Researcher: The target is acylphosphatase from Candidatus Parcubacteria bacterium: MKRLTLKIYGDVQNVFFRQNVLEVAKRLQLTGWVRNDKDGCVSVVAEGEEDKLIELLGYCSEGPKMSVVEDVVEKWEHIKSNKFEEFKIMY

The starting nanobody is: DVQLVESGGGLVQPGGSLRLSCAYSGSSFDDYDTDWYRQAPGKERELVAGILNLELLGADSTNYADSVKGRFTISRDSAKNTVYLQMNSLKPEDTAVYYCNAERPSEISEEDYWGQGTQVTVSS

Modeller: All structures and binding outcomes here are computed, not measured.

Researcher: Numbering each chain sequentially, what do the binder edits L52S, L54M and L57F do in CDR2?

Modeller: Computed binding goes down. In the starting design, L52 lies against target R3, K83 and F84, L54 against W33, and L57 against T5, K7, W33 and S43. The variant has no reliable pose, and no single edit can be blamed. The starting design remains the template, the one each round builds on.

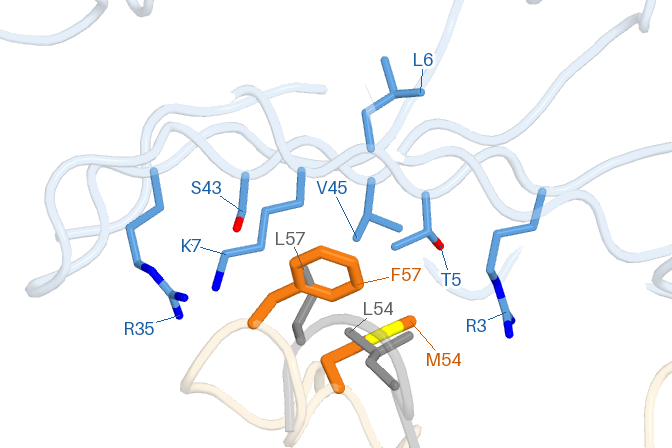
L57F and L54M, with old side chains in gray, new ones in orange, and target residues including T5, K7 and V45 in blue. The close-ups each come from a single predicted structure, whose polar contacts are dashed; only those that persist from model to model count as bonds in the text.

Researcher: What about L52I alone?

Modeller: It is predicted to be beneficial and enters the template. Isoleucine keeps leucine's contacts with target R3, K83 and F84, while binder L54 gains target V45. Branching nearer the backbone may fit better against the aromatic ring and the aliphatic stems of the two basic residues.

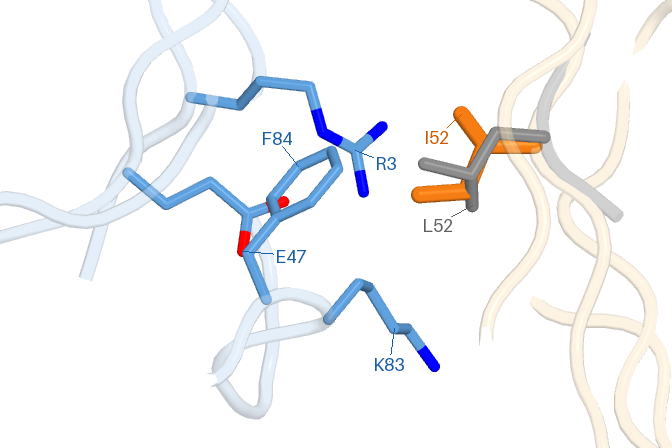
L52I beside target R3, E47, K83 and F84.

Researcher: And L56Q, with S106H and E110V in CDR3?

Modeller: That combination is inferior by the score. Binder L56 rests on target T5, L6 and V73, S106 pairs backbone to backbone with H78, and E110 lies along H78 to K80, hydrogen-bonding to the K80 backbone. The variant cannot be placed confidently, though polar glutamine may be a poor substitute for a packed leucine.

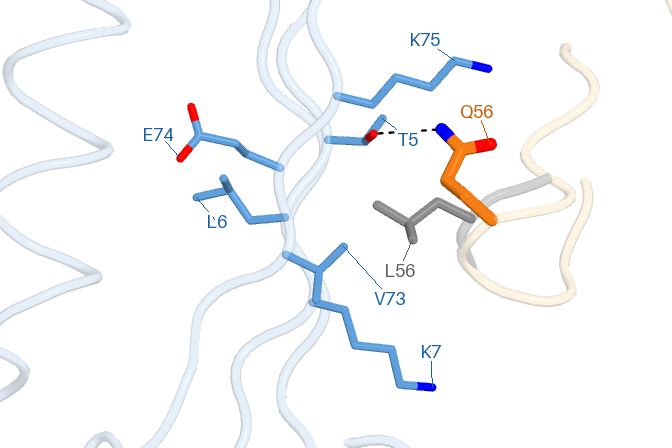
L56Q near target T5, L6 and V73.

Researcher: How do L54V, L56Y and E107D fare?

Modeller: They are predicted to be damaging. In the template, L54 spans target W33 and V45, L56 meets T5, L6 and V73, and E107 has a backbone hydrogen bond to H78. Valine may be too short or tyrosine too bulky, but the new contacts are uncertain.

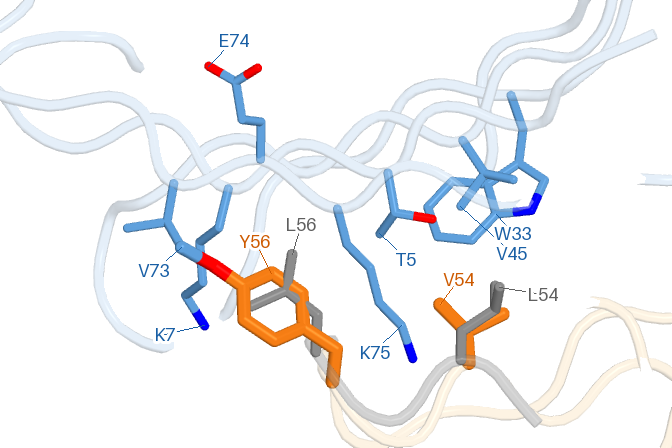
L56Y and L54V with target T5, W33, V45 and V73.

Researcher: What happens with L54M, L57F and P105M?

Modeller: Computed binding drops sharply. Both leucines touch target W33 in the template, and P105 touches E77. No dependable pose emerges. L54M and L57F have now lost together twice, which casts suspicion on the pair without separating them.

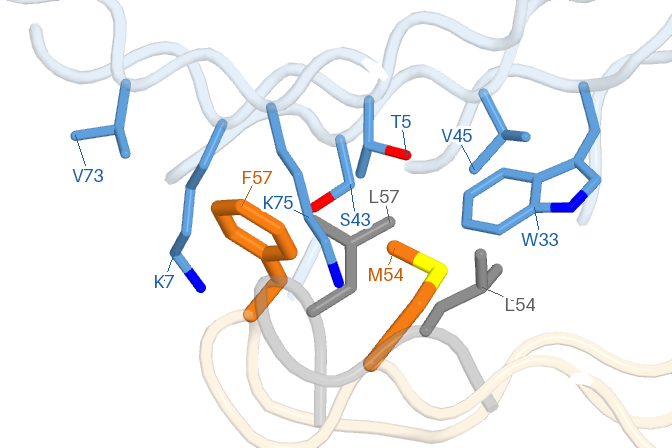
L57F and L54M near target T5, K7, W33 and V45.

Researcher: What about P105L, E107S and E110S?

Modeller: This round is predicted to be advantageous, and all three edits join the template. L105 keeps proline's contact with target E77 and adds I79. Binder position 107 switches its backbone hydrogen bond from target H78 to K2, while S110 only grazes H78 and K80, where glutamate packed closely.

Elsewhere, binder L57 gains a backbone hydrogen bond to target R35, and binder E103 stops packing against target K80. Removing proline may let the loop settle differently, but the credit belongs to the set.

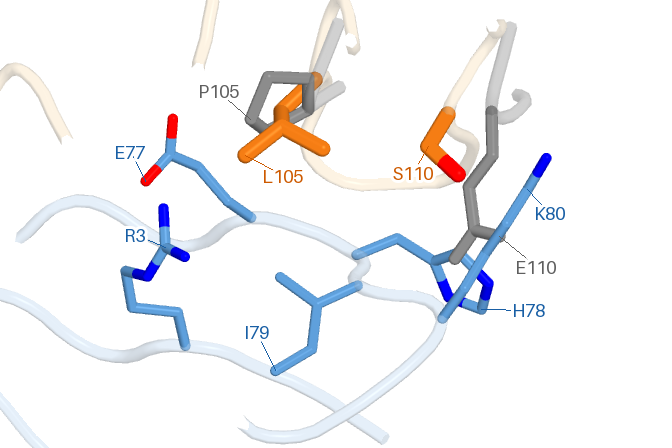
P105L and E110S alongside target E77, H78, I79 and K80.

Researcher: What comes of L54F, L56H and E103T?

Modeller: They are predicted to be strongly deleterious. Rings replace the leucines lying on target W33 and V45 and on T5 and V73, and threonine lacks the charge for E103's salt bridge to target K83. Either crowding or lost charge pairing could matter, but there is no trustworthy pose to check.

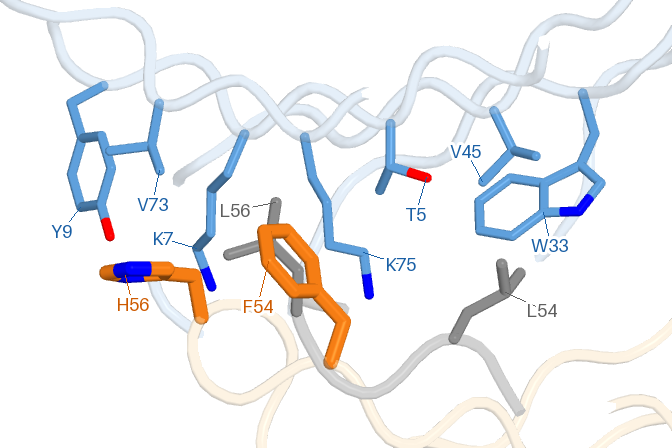
L56H and L54F among target T5, W33, V45 and V73.

Researcher: And L57F, I108L and S110A?

Modeller: The variant is far inferior by the score, and its placement is unresolved. Binder I108 and S110 only brush the target, whereas L57 nestles among target T5, K7, W33 and S43. Every variant with L57F has lost, suggesting that the ring fits poorly, although other edits always accompany it.

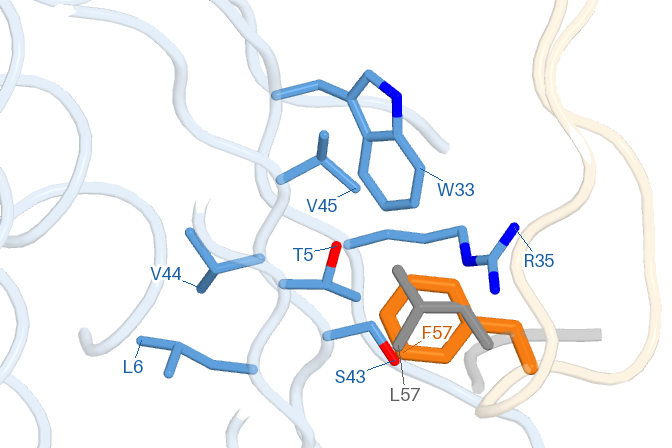
L57F with target T5, W33, R35 and S43.

Researcher: What does S106T do by itself?

Modeller: It is predicted to be neutral, so the template keeps serine. Both residues make the same main-chain hydrogen bond with target H78, which plausibly explains why an extra methyl group matters little.

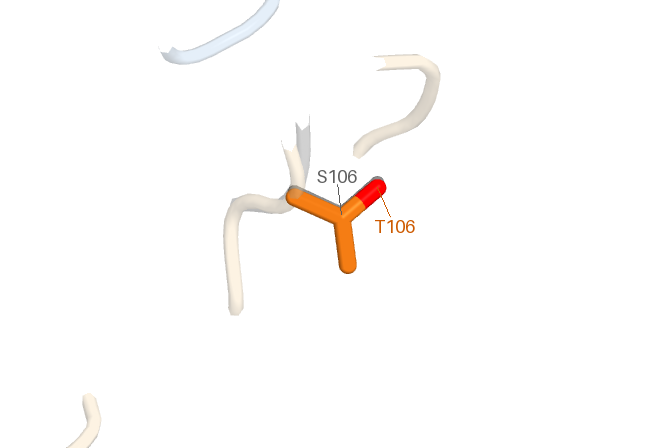
S106T, with no target residue close enough to be drawn.

Researcher: How about D33Y in CDR1?

Modeller: Computed binding falls steeply. Binder D33 forms a salt bridge with target R3, and the tyrosine variant has no convincing pose. This edit stands alone, so the position clearly matters, probably because a small acid suits the arginine better than a large, uncharged ring.

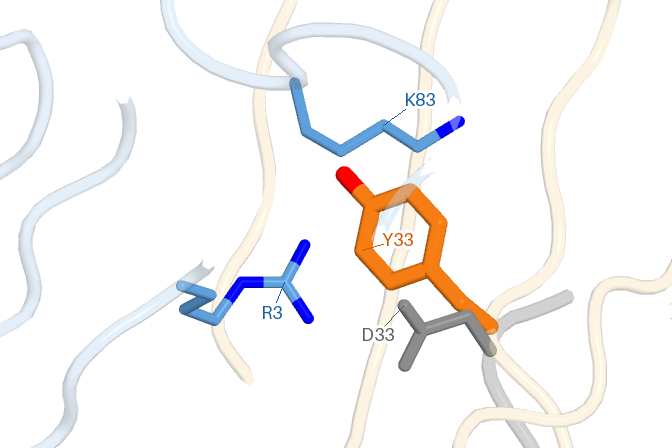
D33Y beside target R3 and K83.

Researcher: And L57S?

Modeller: That is predicted to be severely damaging. Leucine fills the space between target T5, K7, W33 and S43, and with serine the binder cannot be positioned reliably. Serine could still offer a backbone hydrogen bond to target R35, so lost nonpolar bulk is the likelier cause.

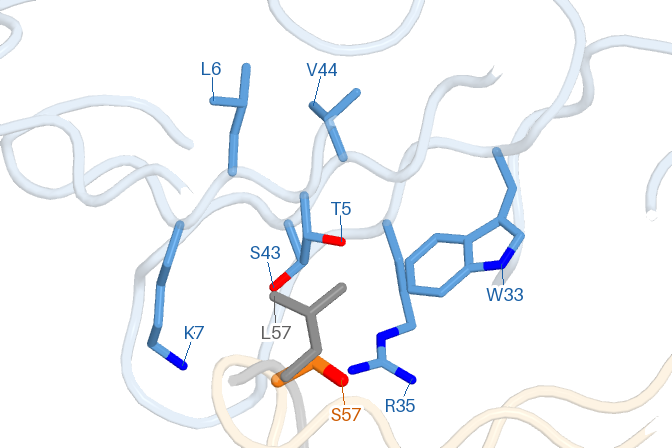
L57S among target T5, K7, W33, R35 and S43.

Researcher: What follows from I108Y, S109E and D112G?

Modeller: Computed binding goes down. Binder positions 108 and 109 touch the target only lightly before and after, but glycine gives up D112's packing and salt bridge with target K80. That seems the likeliest cost, and new packing by binder E103 on target K80 and binder S110 on target H78 does not rescue the round.

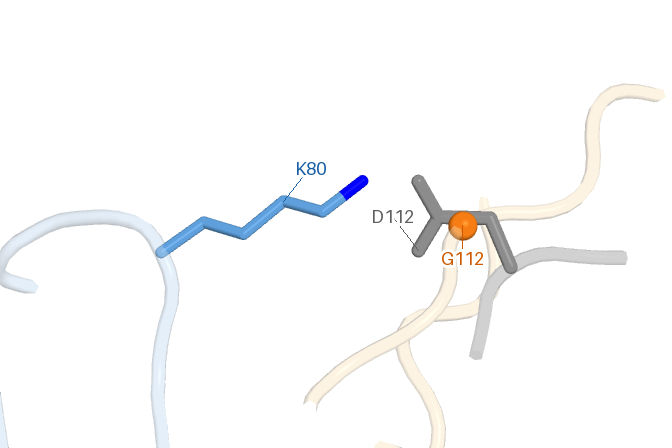
D112G next to target K80.

Researcher: What about G58E, R104L and S106T?

Modeller: The result is superior by the score and becomes the template. Binder positions 58 and 104 make no lasting target contact before or after, and T106 retains the backbone bond with target H78. Binder L56 gains packing against target K7. Since S106T alone is neutral, the other edits may act indirectly through loop shape or charge, but the contacts do not settle this.

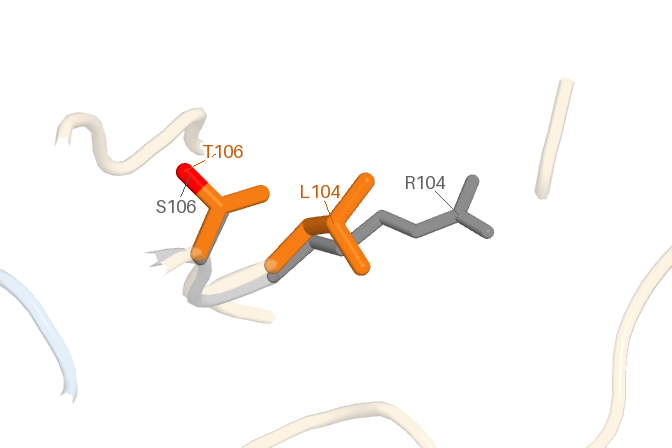
S106T and R104L, with no target residue near enough to be drawn.

Researcher: How do L105W, T106N and S107F compare?

Modeller: They are predicted to be highly deleterious. Binder position 105 moves from target E77 to H78, I79 and K80. N106 loses the backbone pairing with target H78, and F107 leans on that histidine instead of bonding to K2. Binder L56 also loses target K7. The large rings may pull the loop out of its hydrogen-bonding alignment.

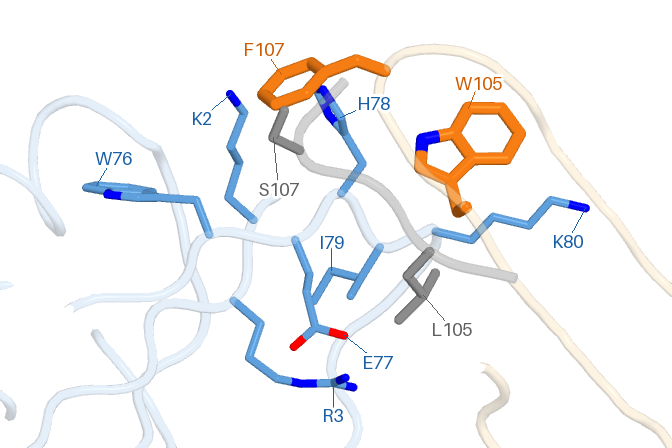
L105W and S107F with target K2, E77, H78, I79 and K80.

Researcher: And D35N, I108Y and E111Y?

Modeller: They are predicted to be tolerated, with no gain, so the template stands. Binder D35's salt bridge to target K83 becomes a hydrogen bond, Y108 skims target H78, and position 111 still has no steady contact. A neutral polar partner may suffice at 35, perhaps because binder E103 also pairs with that lysine.

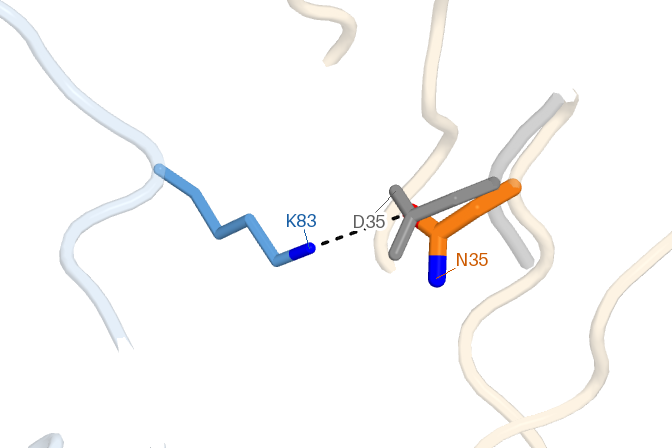
D35N beside target K83.

Researcher: What does I108Y do alone?

Modeller: Computed binding is essentially unchanged, and the edit is not kept. Isoleucine brushes target K2 and H78, and tyrosine just H78. This tolerance suggests that the earlier loss with I108Y came from D112G or S109E.

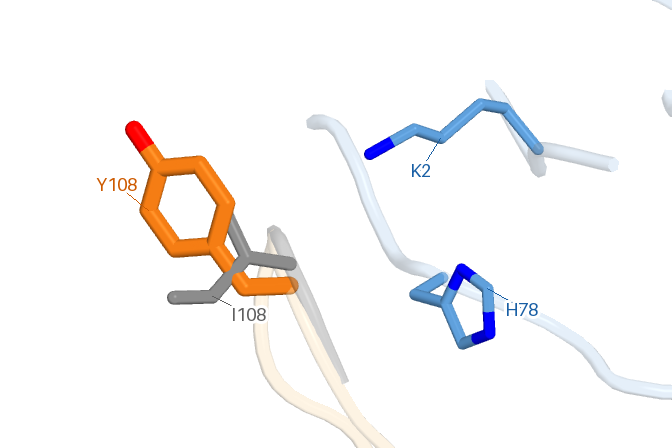
I108Y near target K2 and H78.

Researcher: And N53S?

Modeller: It is predicted to be neutral, leaving the template as it is. Although its neighbours in CDR2 pack against the target, position 53 makes no persistent contact as either asparagine or serine.

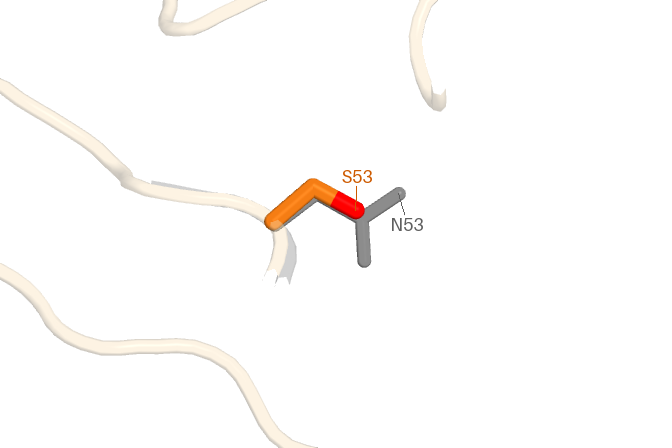
N53S, with no target residue close enough to be shown.

Researcher: What happens with L56M, L57A and S109Y?

Modeller: Computed binding goes down substantially. M56 keeps target T5 and V73, loses K7, and adds L6, E74 and K75. Y109, like serine, hardly meets target H78. A57 keeps the backbone bond to target R35 but loses all of leucine's packing. Together with L57S, this suggests that the side chain at 57 supplies something that wider contact next door cannot replace.

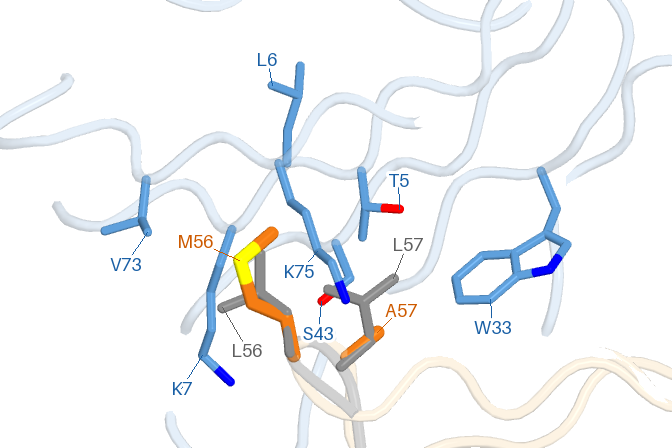
L56M and L57A with target T5, K7, W33, V73 and K75.

Researcher: Which design is best overall?

Modeller: The one carrying L52I, G58E, R104L, P105L, S106T, E107S and E110S: DVQLVESGGGLVQPGGSLRLSCAYSGSSFDDYDTDWYRQAPGKERELVAGIINLELLEADSTNYADSVKGRFTISRDSAKNTVYLQMNSLKPEDTAVYYCNAELLTSISSEDYWGQGTQVTVSS

It is far superior to the start by the score, and its predicted interface is moderately confident.

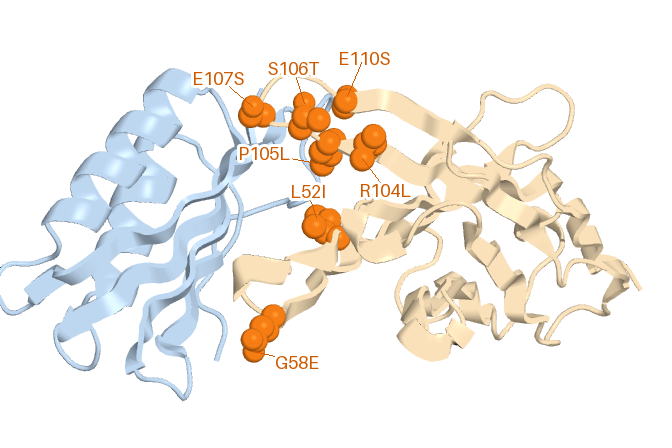
The final complex, with the target pale blue, the binder pale orange, and side chains that differ from the start as orange spheres.

Researcher: What does this target want from a binder?

Modeller: The predictions favor medium-sized aliphatic side chains in CDR2: isoleucine at 52 against target R3, K83 and F84, and leucines at 54, 56 and 57 across the strand surface around target T5, W33, V45 and V73. Among those leucines, the evidence is clearest for 57.

They also favor acids facing the target's basic residues: binder D33 with R3, and, less certainly, E103 with K83 and D112 with K80. Asparagine appears acceptable at binder 35. In CDR3, the favored set is leucine at 105 against target E77, followed by small polar residues at 106 and 107 that preserve backbone bonds to target H78 and K2. Binder positions 53 and 108 have some freedom.

The predictions argue against shrinking binder 57 or putting tyrosine at 33. On the weaker evidence of combined edits, they also disfavor aromatic rings at 54, 56, 57, 105 and 107, and removing the acids at 103 and 112.